Researcher: The target is an RNA polymerase sigma-70 region 2 domain-containing protein from Leifsonia.

Target sequence: MLSIITSITRLDQLTDEQLIQLTREGDDRAFGEIWRRHAAVGASIARRITTRIDAADLVSEAFARMLQAVRNGAGPKTAVRSYLATTLRSVAASWGRSLHPTVDIDEAPEVGFTDDRFDALDERDRHEAAVAAFKSLPERWQRALWYSEVEGRSNAEIGELLHIKTTAAAMLASRARAGLRKAWYAGEAA

Starting minibinder: MSLKELYKSYWENFKEANDGSLEEFFYSFKQALKKMQKLLKNAKSPEEKERIRREIERFREEYRKILKKKSGNPDPIIAVFVKFVLSR

Backbone model:
Amino acid sequence: MLSIITSITRLDQLTDEQLIQLTREGDDRAFGEIWRRHAAVGASIARRITTRIDAADLVSEAFARMLQAVRNGAGPKTAVRSYLATTLRSVAASWGRSLHPTVDIDEAPEVGFTDDRFDALDERDRHEAAVAAFKSLPERWQRALWYSEVEGRSNAEIGELLHIKTTAAAMLASRARAGLRKAWYAGEAA
Amino acid sequence: MSLKELYKSYWENFKEANDGSLEEFFYSFKQALKKMQKLLKNAKSPEEKERIRREIERFREEYRKILKKKSGNPDPIIAVFVKFVLSR
Repeated sequence: MLSIITSITRLDQLTDEQLIQLTREGDDRAFGEIWRRHAAVGASIARRITTRIDAADLVSEAFARMLQAVRNGAGPKTAVRSYLATTLRSVAASWGRSLHPTVDIDEAPEVGFTDDRFDALDERDRHEAAVAAFKSLPERWQRALWYSEVEGRSNAEIGELLHIKTTAAAMLASRARAGLRKAWYAGEAA
Repeated sequence: MSLKELYKSYWENFKEANDGSLEEFFYSFKQALKKMQKLLKNAKSPEEKERIRREIERFREEYRKILKKKSGNPDPIIAVFVKFVLSR
């Protein structure tokens, strides 16, 4: 189950679960796809945990620990983001103690928090940002996205619902997706 | 693998994901639909194409029925599908 399987399979089409299983079997390219999907979220979480340690370093170490855990028969099966968040908190706590050696009272002054409430806040913030990005779009784009992405309707059905031709529905959905990406990245950068 | 076996696999995965998170539910639907659409694109006969089209529509109809049971507030649904759009 070596890299030959990876070379004939499009990794971007596999689930996290499938990619984790391939990683257990020794396929490093499968783990590279896990990293590509989740690195941005990891960096966002890391920045909320602490400002004293480079987020990229925390993320790199967290993925390294996840890879080692997966290869040892542990690690996530389906909940890669939750596992990543937990690992980031563990790395930050460990490296924070190295910067400020712990006495009997376990604290790292000026270091961010490492509890589950920060994960909940990050997820709520991303939830709110995603909803805001969608709601910032023109109403026709919102309707096209809802029909196509949420209700799973074909372009012909969208055309009927919006009283436009099938090809116009396809172009509207495509522009709506592009507009959503723009709105999201504009909001994230802010 | 036969077309019948592929459909059974897609349906079983989708039904199992119904008990999971909203994210797993959307992912399972999107994956299965993408594979069925690829089969439709590659179909060689009009009879096979029509059969695949009917299965896709049945799949979409079942998905929408389950989605209605999950939804009262649209915001969680919006948050999930935005993630899927951004991942492409």

Modeller: Every structure and change in binding here is a computed prediction rather than a measurement.

Researcher: What do Arg51→Ala and Arg88→Gln do to the starting binder?

Modeller: They are predicted to improve binding, and both are kept. Arg88 forms a salt bridge with target Glu149 but sits near positive Arg177, whereas glutamine only grazes target Arg181 in a shifted pose. Relieving repulsion may help, though the mutation at 51, which has no stable target contact, could also contribute.

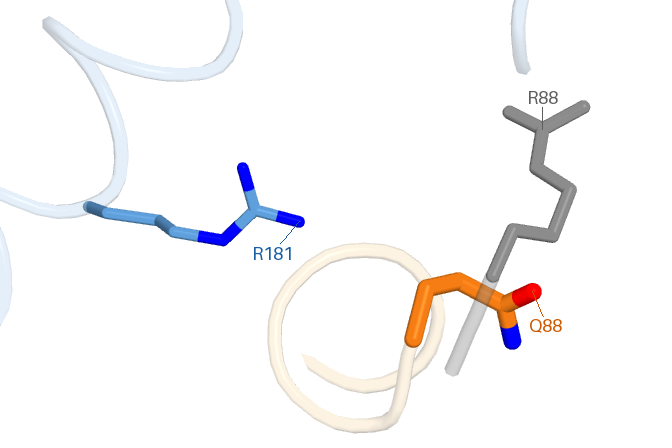
Arg88→Gln is shown near target Arg181, with the old side chain gray, the new one orange and the target blue. Here and below, any dashes link polar atoms that lie close in one sampled model; the text follows the consensus of the predictions, so the two can differ.

Researcher: What about adding Arg60→Ile and Phe81→Leu?

Modeller: That is predicted to impair binding severely. In the best design so far, Arg60 hydrogen-bonds to the target's Gly152 backbone, and Phe81 rests against target Phe134, Leu145, Glu149 and Val150. The variant cannot be placed reliably, so its contacts are unknown.

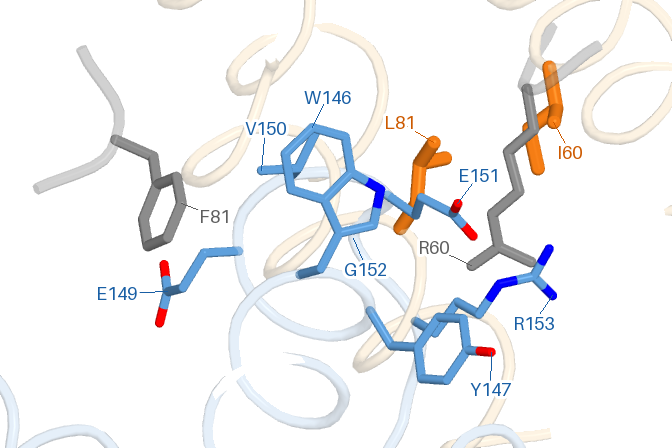
Phe81→Leu and Arg60→Ile are overlaid on the earlier pose near target Trp146, Val150 and Gly152.

Researcher: And Glu5→Asp, Glu16→Arg, Leu33→Tyr and Leu67→Trp?

Modeller: Together they are predicted to impair binding greatly, leaving no dependable pose. Beforehand, Leu67 touches target Val150, Glu16 brushes target Arg81 and Ser82, and the other two lack stable contacts. Tryptophan might crowd Val150, but its effect isn't isolated.

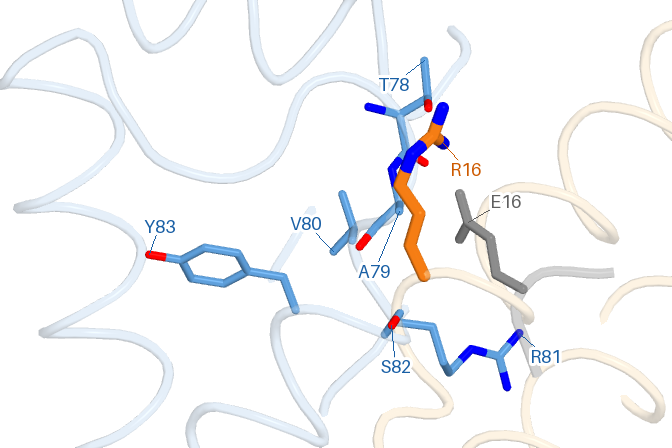
Glu16→Arg is overlaid on the earlier pose beside target Arg81 and Ser82.

Researcher: How do Tyr27→Leu and Val82→Ile fare?

Modeller: They are predicted to impair binding. Position 27 makes no lasting target contact, and either residue at 82 meets target Ala130 and Leu180. The pose shifts and binder Pro76 leaves target His127, perhaps because isoleucine needs more room.

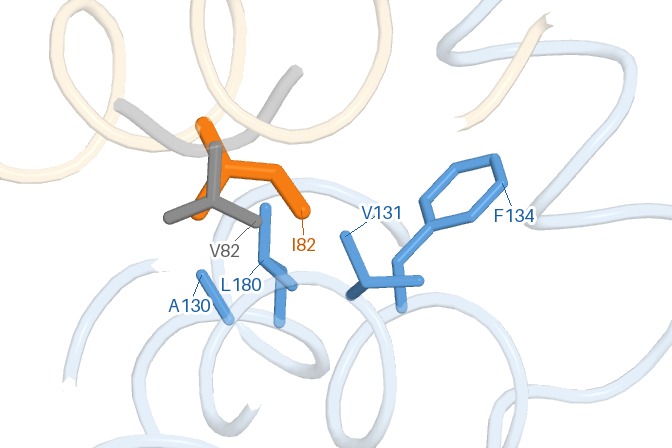
Val82→Ile appears among target Ala130, Val131, Phe134 and Leu180.

Researcher: What happens with Met1→Ile, Arg60→Ser, Ala79→Glu and Phe84→Glu?

Modeller: This set is predicted to impair binding sharply, and no trustworthy pose emerges. Besides replacing Arg60, it puts glutamates where Ala79 meets target His127 and Phe84 skims target Glu149. A negative charge near Glu149 could be repelled, though that is only one possible cause.

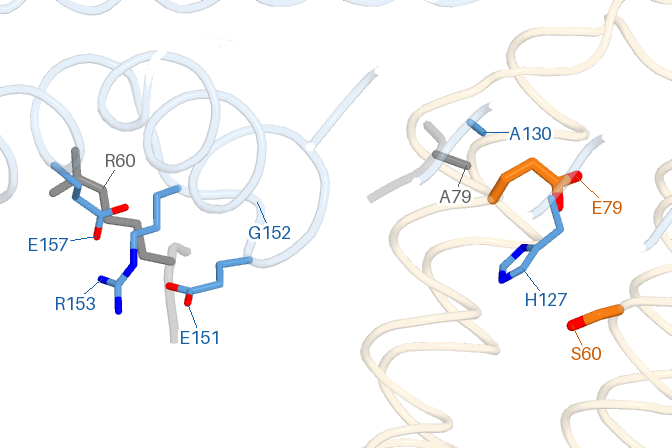
Ala79→Glu and Arg60→Ser are drawn with target His127, Gly152 and Arg153.

Researcher: What about Gln37→His, Glu50→Ala, Ile66→Leu and Phe81→Leu?

Modeller: These are predicted to improve binding, and all four carry forward. Only position 81 steadily touches the target, and leucine keeps phenylalanine's partners. The pose adjusts, bringing binder Val85 against target Arg181. Leu81 is therefore acceptable here, despite its earlier showing alongside Ile60.

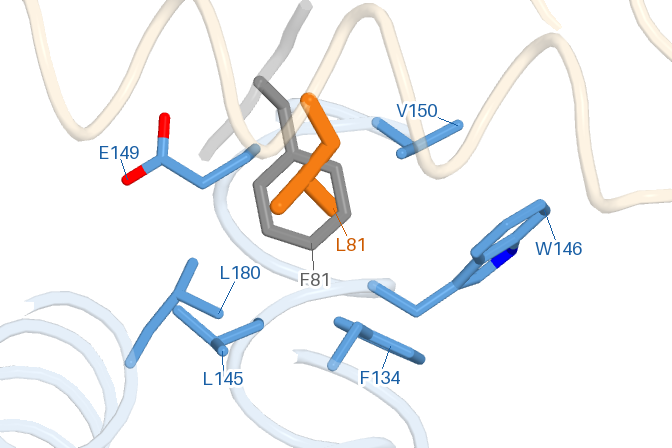
Phe81→Leu is shown among target Phe134, Leu145, Glu149 and Val150.

Researcher: And Lys30→Arg with Val85→Ile?

Modeller: The pair is predicted to impair binding. Arg30 keeps lysine's salt bridge and backbone hydrogen bond to target Glu149 but loses the close packing, while Ile85 additionally reaches target Leu145. The pose moves, suggesting that the larger side chains fit less comfortably.

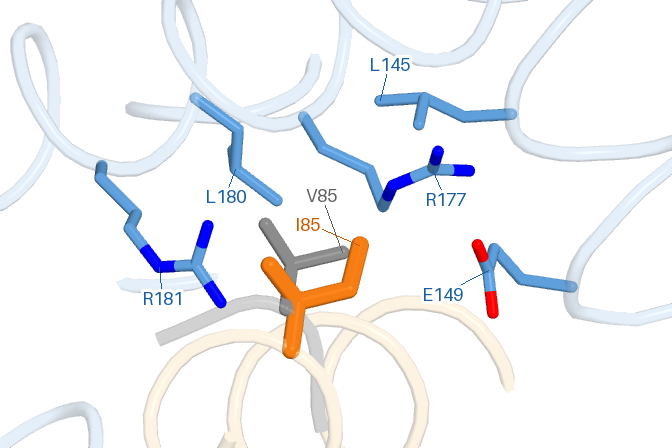
Val85→Ile appears beside target Leu145, Glu149, Arg177, Leu180 and Arg181.

Researcher: What comes of Phe29→Val, Leu33→Glu, Glu57→Tyr and Phe84→Trp?

Modeller: They are predicted to impair binding. Trp84 gains a hydrogen bond to target Glu149, and Tyr57 removes a negative charge near target Glu157. However, position 29 loses target Gly152, which 33 still only brushes, and binder Val85 no longer nestles against target Arg181. Lost packing may outweigh the polar gains.

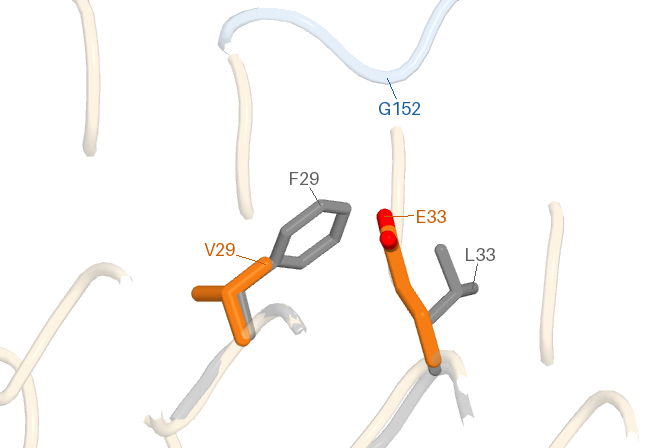
Phe29→Val and Leu33→Glu are drawn with target Gly152.

Researcher: What about Phe26→Met and Lys65→Pro?

Modeller: They are predicted to improve binding greatly, giving the best design so far. Met26 keeps phenylalanine's contact with target Val150 but drops Glu149. As the pose shifts, some contacts go, but binder Leu33 meets target Gly152, and binder His37 hydrogen-bonds to that glycine's backbone and touches target Ser154. Position 65 has no stable target contact, yet proline often bends helices and might reposition the binder's third. Either mutation could be responsible.

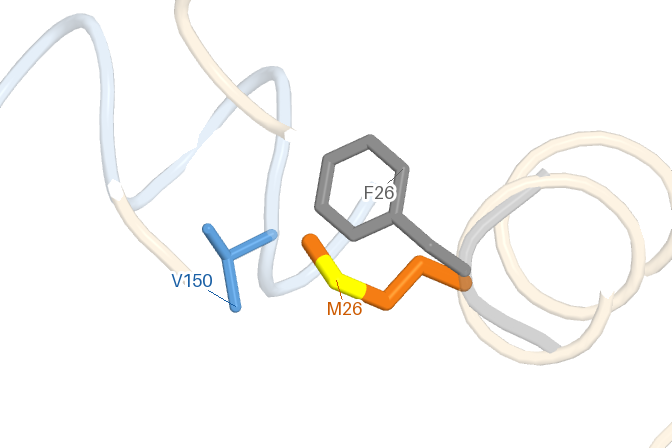
Phe26→Met is shown beside target Val150.

Researcher: How do Met1→Ser, Leu33→Met, Arg60→Ile and Pro76→Asp compare with that?

Modeller: The combination is predicted to improve binding and is retained. Ile60 gives up arginine's hydrogen bond to target Glu151 and salt bridge to Glu157, but lies against Glu151 and Arg153 without repelling the latter. Asp76 hydrogen-bonds to target His127, which proline merely touches. Both changes plausibly help, while Met33 stays on target Gly152 and position 1 remains unengaged.

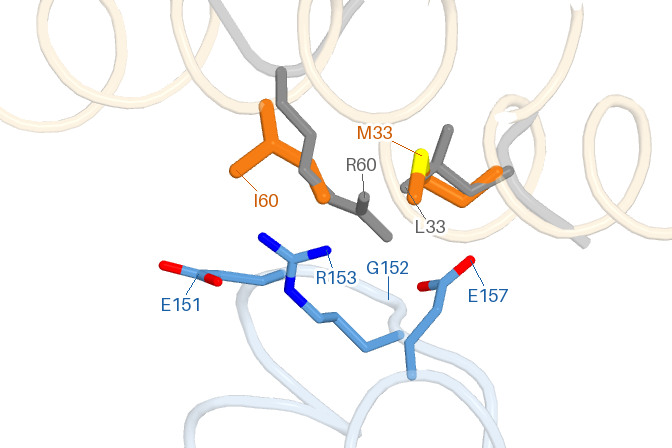
Arg60→Ile and Leu33→Met appear with target Glu151, Gly152, Arg153 and Glu157.

Researcher: And His37→Leu with Ile78→Trp?

Modeller: That pairing is predicted to impair binding severely, with no reliable pose. Leucine cannot make the hydrogen bond His37 now has with target Glu157, and tryptophan may be too bulky where Ile78 meets target Val131 and Phe134.

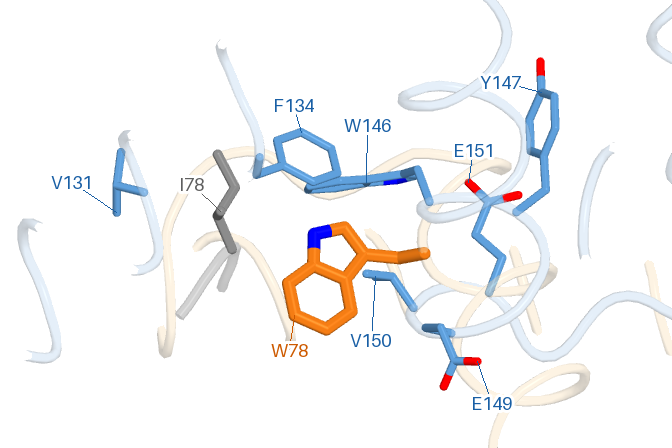
Ile78→Trp is overlaid on the earlier pose near target Val131, Phe134 and Trp146.

Researcher: What do Asp75→Glu and Leu86→Ile do?

Modeller: Predicted binding is essentially unchanged, so neither is adopted. Glu75 stays against target Val131 but loses the Lys135 salt bridge, and Ile86 keeps target Arg181 and Trp184 but loses Tyr185. Those two contacts seem dispensable here.

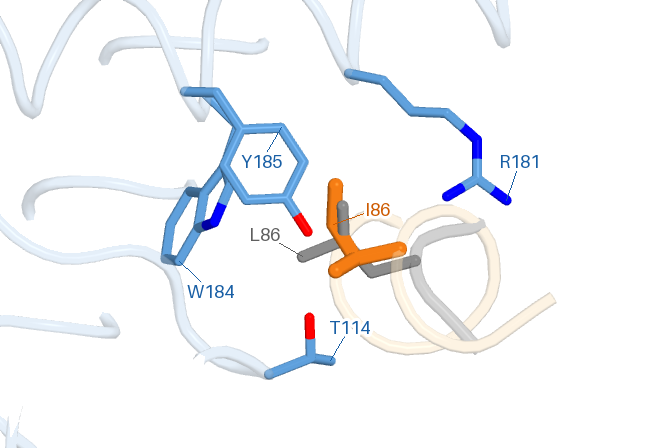
Leu86→Ile is drawn with target Arg181, Trp184 and Tyr185.

Researcher: What about His37→Arg and Arg64→Glu?

Modeller: These are predicted to impair binding. Arg37 replaces a hydrogen bond to target Glu157 with a salt bridge, but Glu64 turns a salt bridge with target Glu151 into a meeting of like charges. That repulsion may be the cost, along with packing lost by binder Met33, Ile60 and Tyr63.

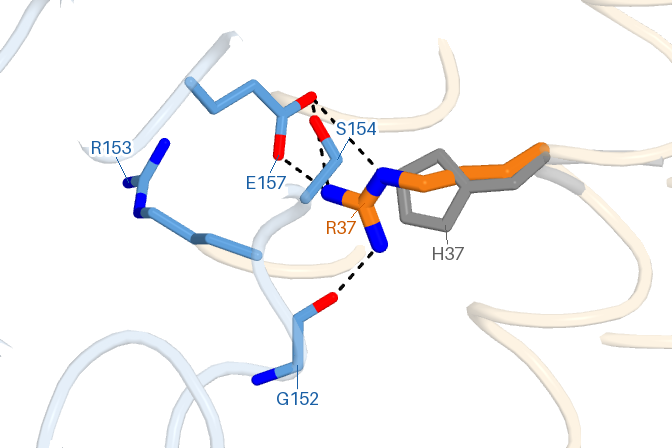
His37→Arg appears beside target Gly152, Arg153, Ser154 and Glu157.

Researcher: And Phe29→Tyr, Ala32→Leu, Asp76→Asn and Ala79→Val?

Modeller: They are predicted to leave binding about the same and are not kept. Position 29 still meets target Glu151, 32 stays unengaged, and 76 and 79 retain target His127. Asparagine preserves the hydrogen bond, suggesting that 76 needs no charge.

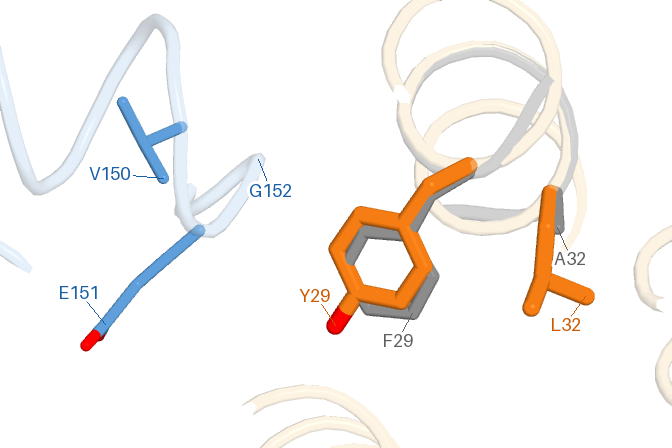
Phe29→Tyr and Ala32→Leu are shown with target Val150, Glu151 and Gly152.

Researcher: How does a variant with His37→Phe and Asp75→Glu fare?

Modeller: Little change in binding is predicted, so the best design so far stands. Phe37 loses the hydrogen bond but still covers target Arg153, Ser154 and Glu157, so a ring's packing may suffice. This time Glu75 keeps the salt bridge to target Lys135.

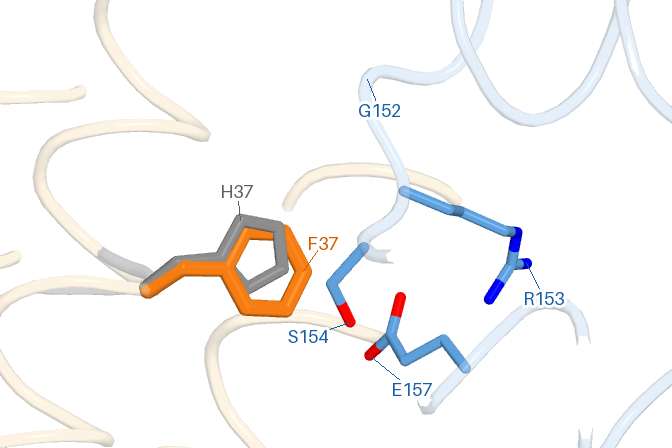
His37→Phe is drawn beside target Arg153, Ser154 and Glu157.

Researcher: What about Phe29→Leu, His37→Asn, Ile56→Val and Ile78→Phe?

Modeller: The four are predicted to impair binding greatly. Leu29 only grazes target Glu151, Asn37 trades histidine's contacts for a hydrogen bond to the target's Gly152 backbone, and position 56 stays marginal. Phe78 leaves target Val131 and reaches Lys135 and Trp146 in a shifted pose. Losing two rings, adding bulk at 78, or both could explain it.

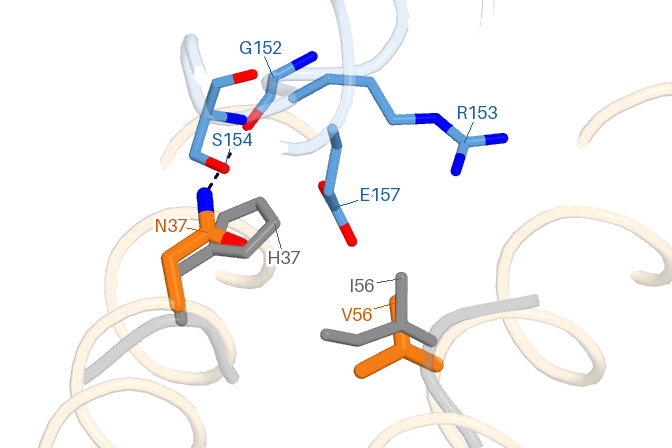
His37→Asn and Ile56→Val appear with target Gly152, Arg153, Ser154 and Glu157.

Researcher: And Ile60→Asn with Arg64→Lys?

Modeller: Binding is predicted to stay roughly level, and neither carries forward. Asn60 swaps packing against target Glu151 for a hydrogen bond to its backbone, while Lys64 preserves the salt bridge to it.

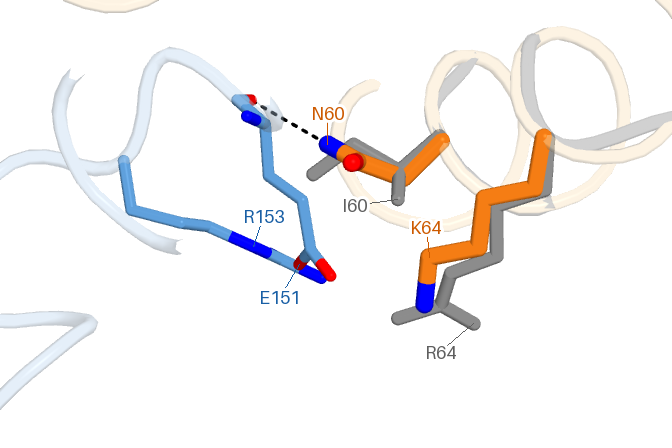
Arg64→Lys and Ile60→Asn are shown with target Glu151 and Arg153.

Researcher: What happens with Asp76→Glu and Leu81→Phe?

Modeller: They are predicted to impair binding strongly. The longer Glu76 loses the hydrogen bond to target His127. Phe81 keeps leucine's partners, but the pose shifts and contacts along the binder's second helix rearrange. Extra size at either position may disturb the fit.

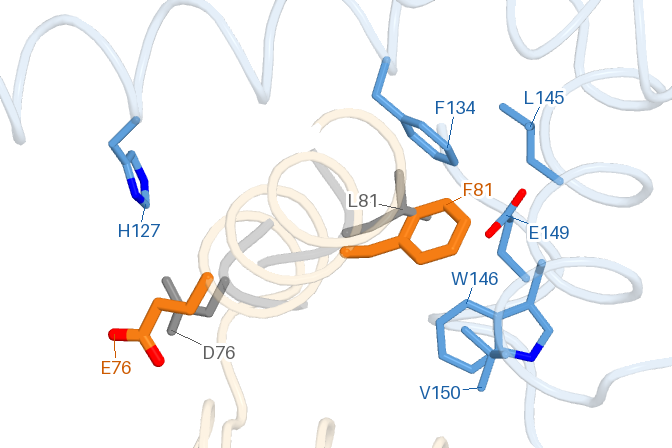
Leu81→Phe and Asp76→Glu are drawn with target His127, Phe134, Leu145 and Trp146.

Researcher: Which design is best overall?

Modeller: The one completed by Met1→Ser, Leu33→Met, Arg60→Ile and Pro76→Asp. It has a confidently modelled interface and is predicted to bind far better than the start.

Its sequence: SSLKELYKSYWENFKEANDGSLEEFMYSFKQAMKKMHKLLKNAKSPEEKAAIRREIERFIEEYRPLLKKKSGNPDDIIAVLVKFVLSQ

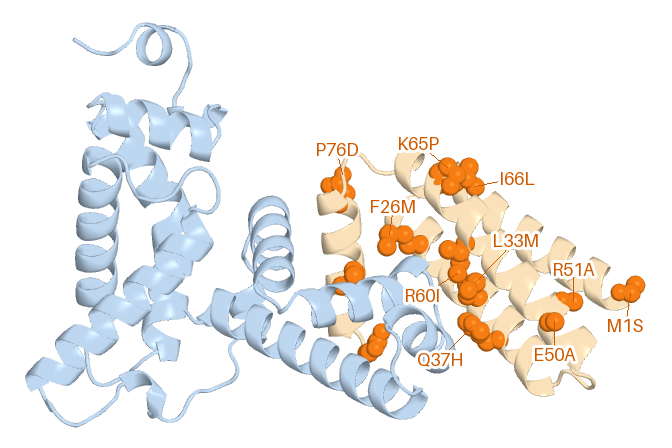
The whole complex shows the target in pale blue and the binder in pale orange, with side chains that differ from the start as orange spheres.

Researcher: What does this target want from a binder?

Modeller: The predictions favor moderately sized aliphatic side chains on the binder's fourth helix. Ile77, Ile78, Leu81, Val82, Val85 and Leu86 cover a largely hydrophobic target surface including Val131, Phe134, Leu145, Trp146, Val150, Leu180 and Trp184. Nearby, a short hydrogen-bonding residue at 76, aspartate or asparagine, suits target His127.

Along the target's stretch from Glu149 to Glu157, they favor binder methionines at 26 and 33, rings at 29 and 37, and isoleucine or asparagine at 60 in the final setting. Lysine at 30 and a positive charge at 64 complement target Glu149 and Glu151.

They disfavor extra bulk at 78, 82 and 85, aliphatic replacements for the rings, and negative charge at 64. Because every variant combines mutations, these preferences are inferences that can depend on the rest of the binder.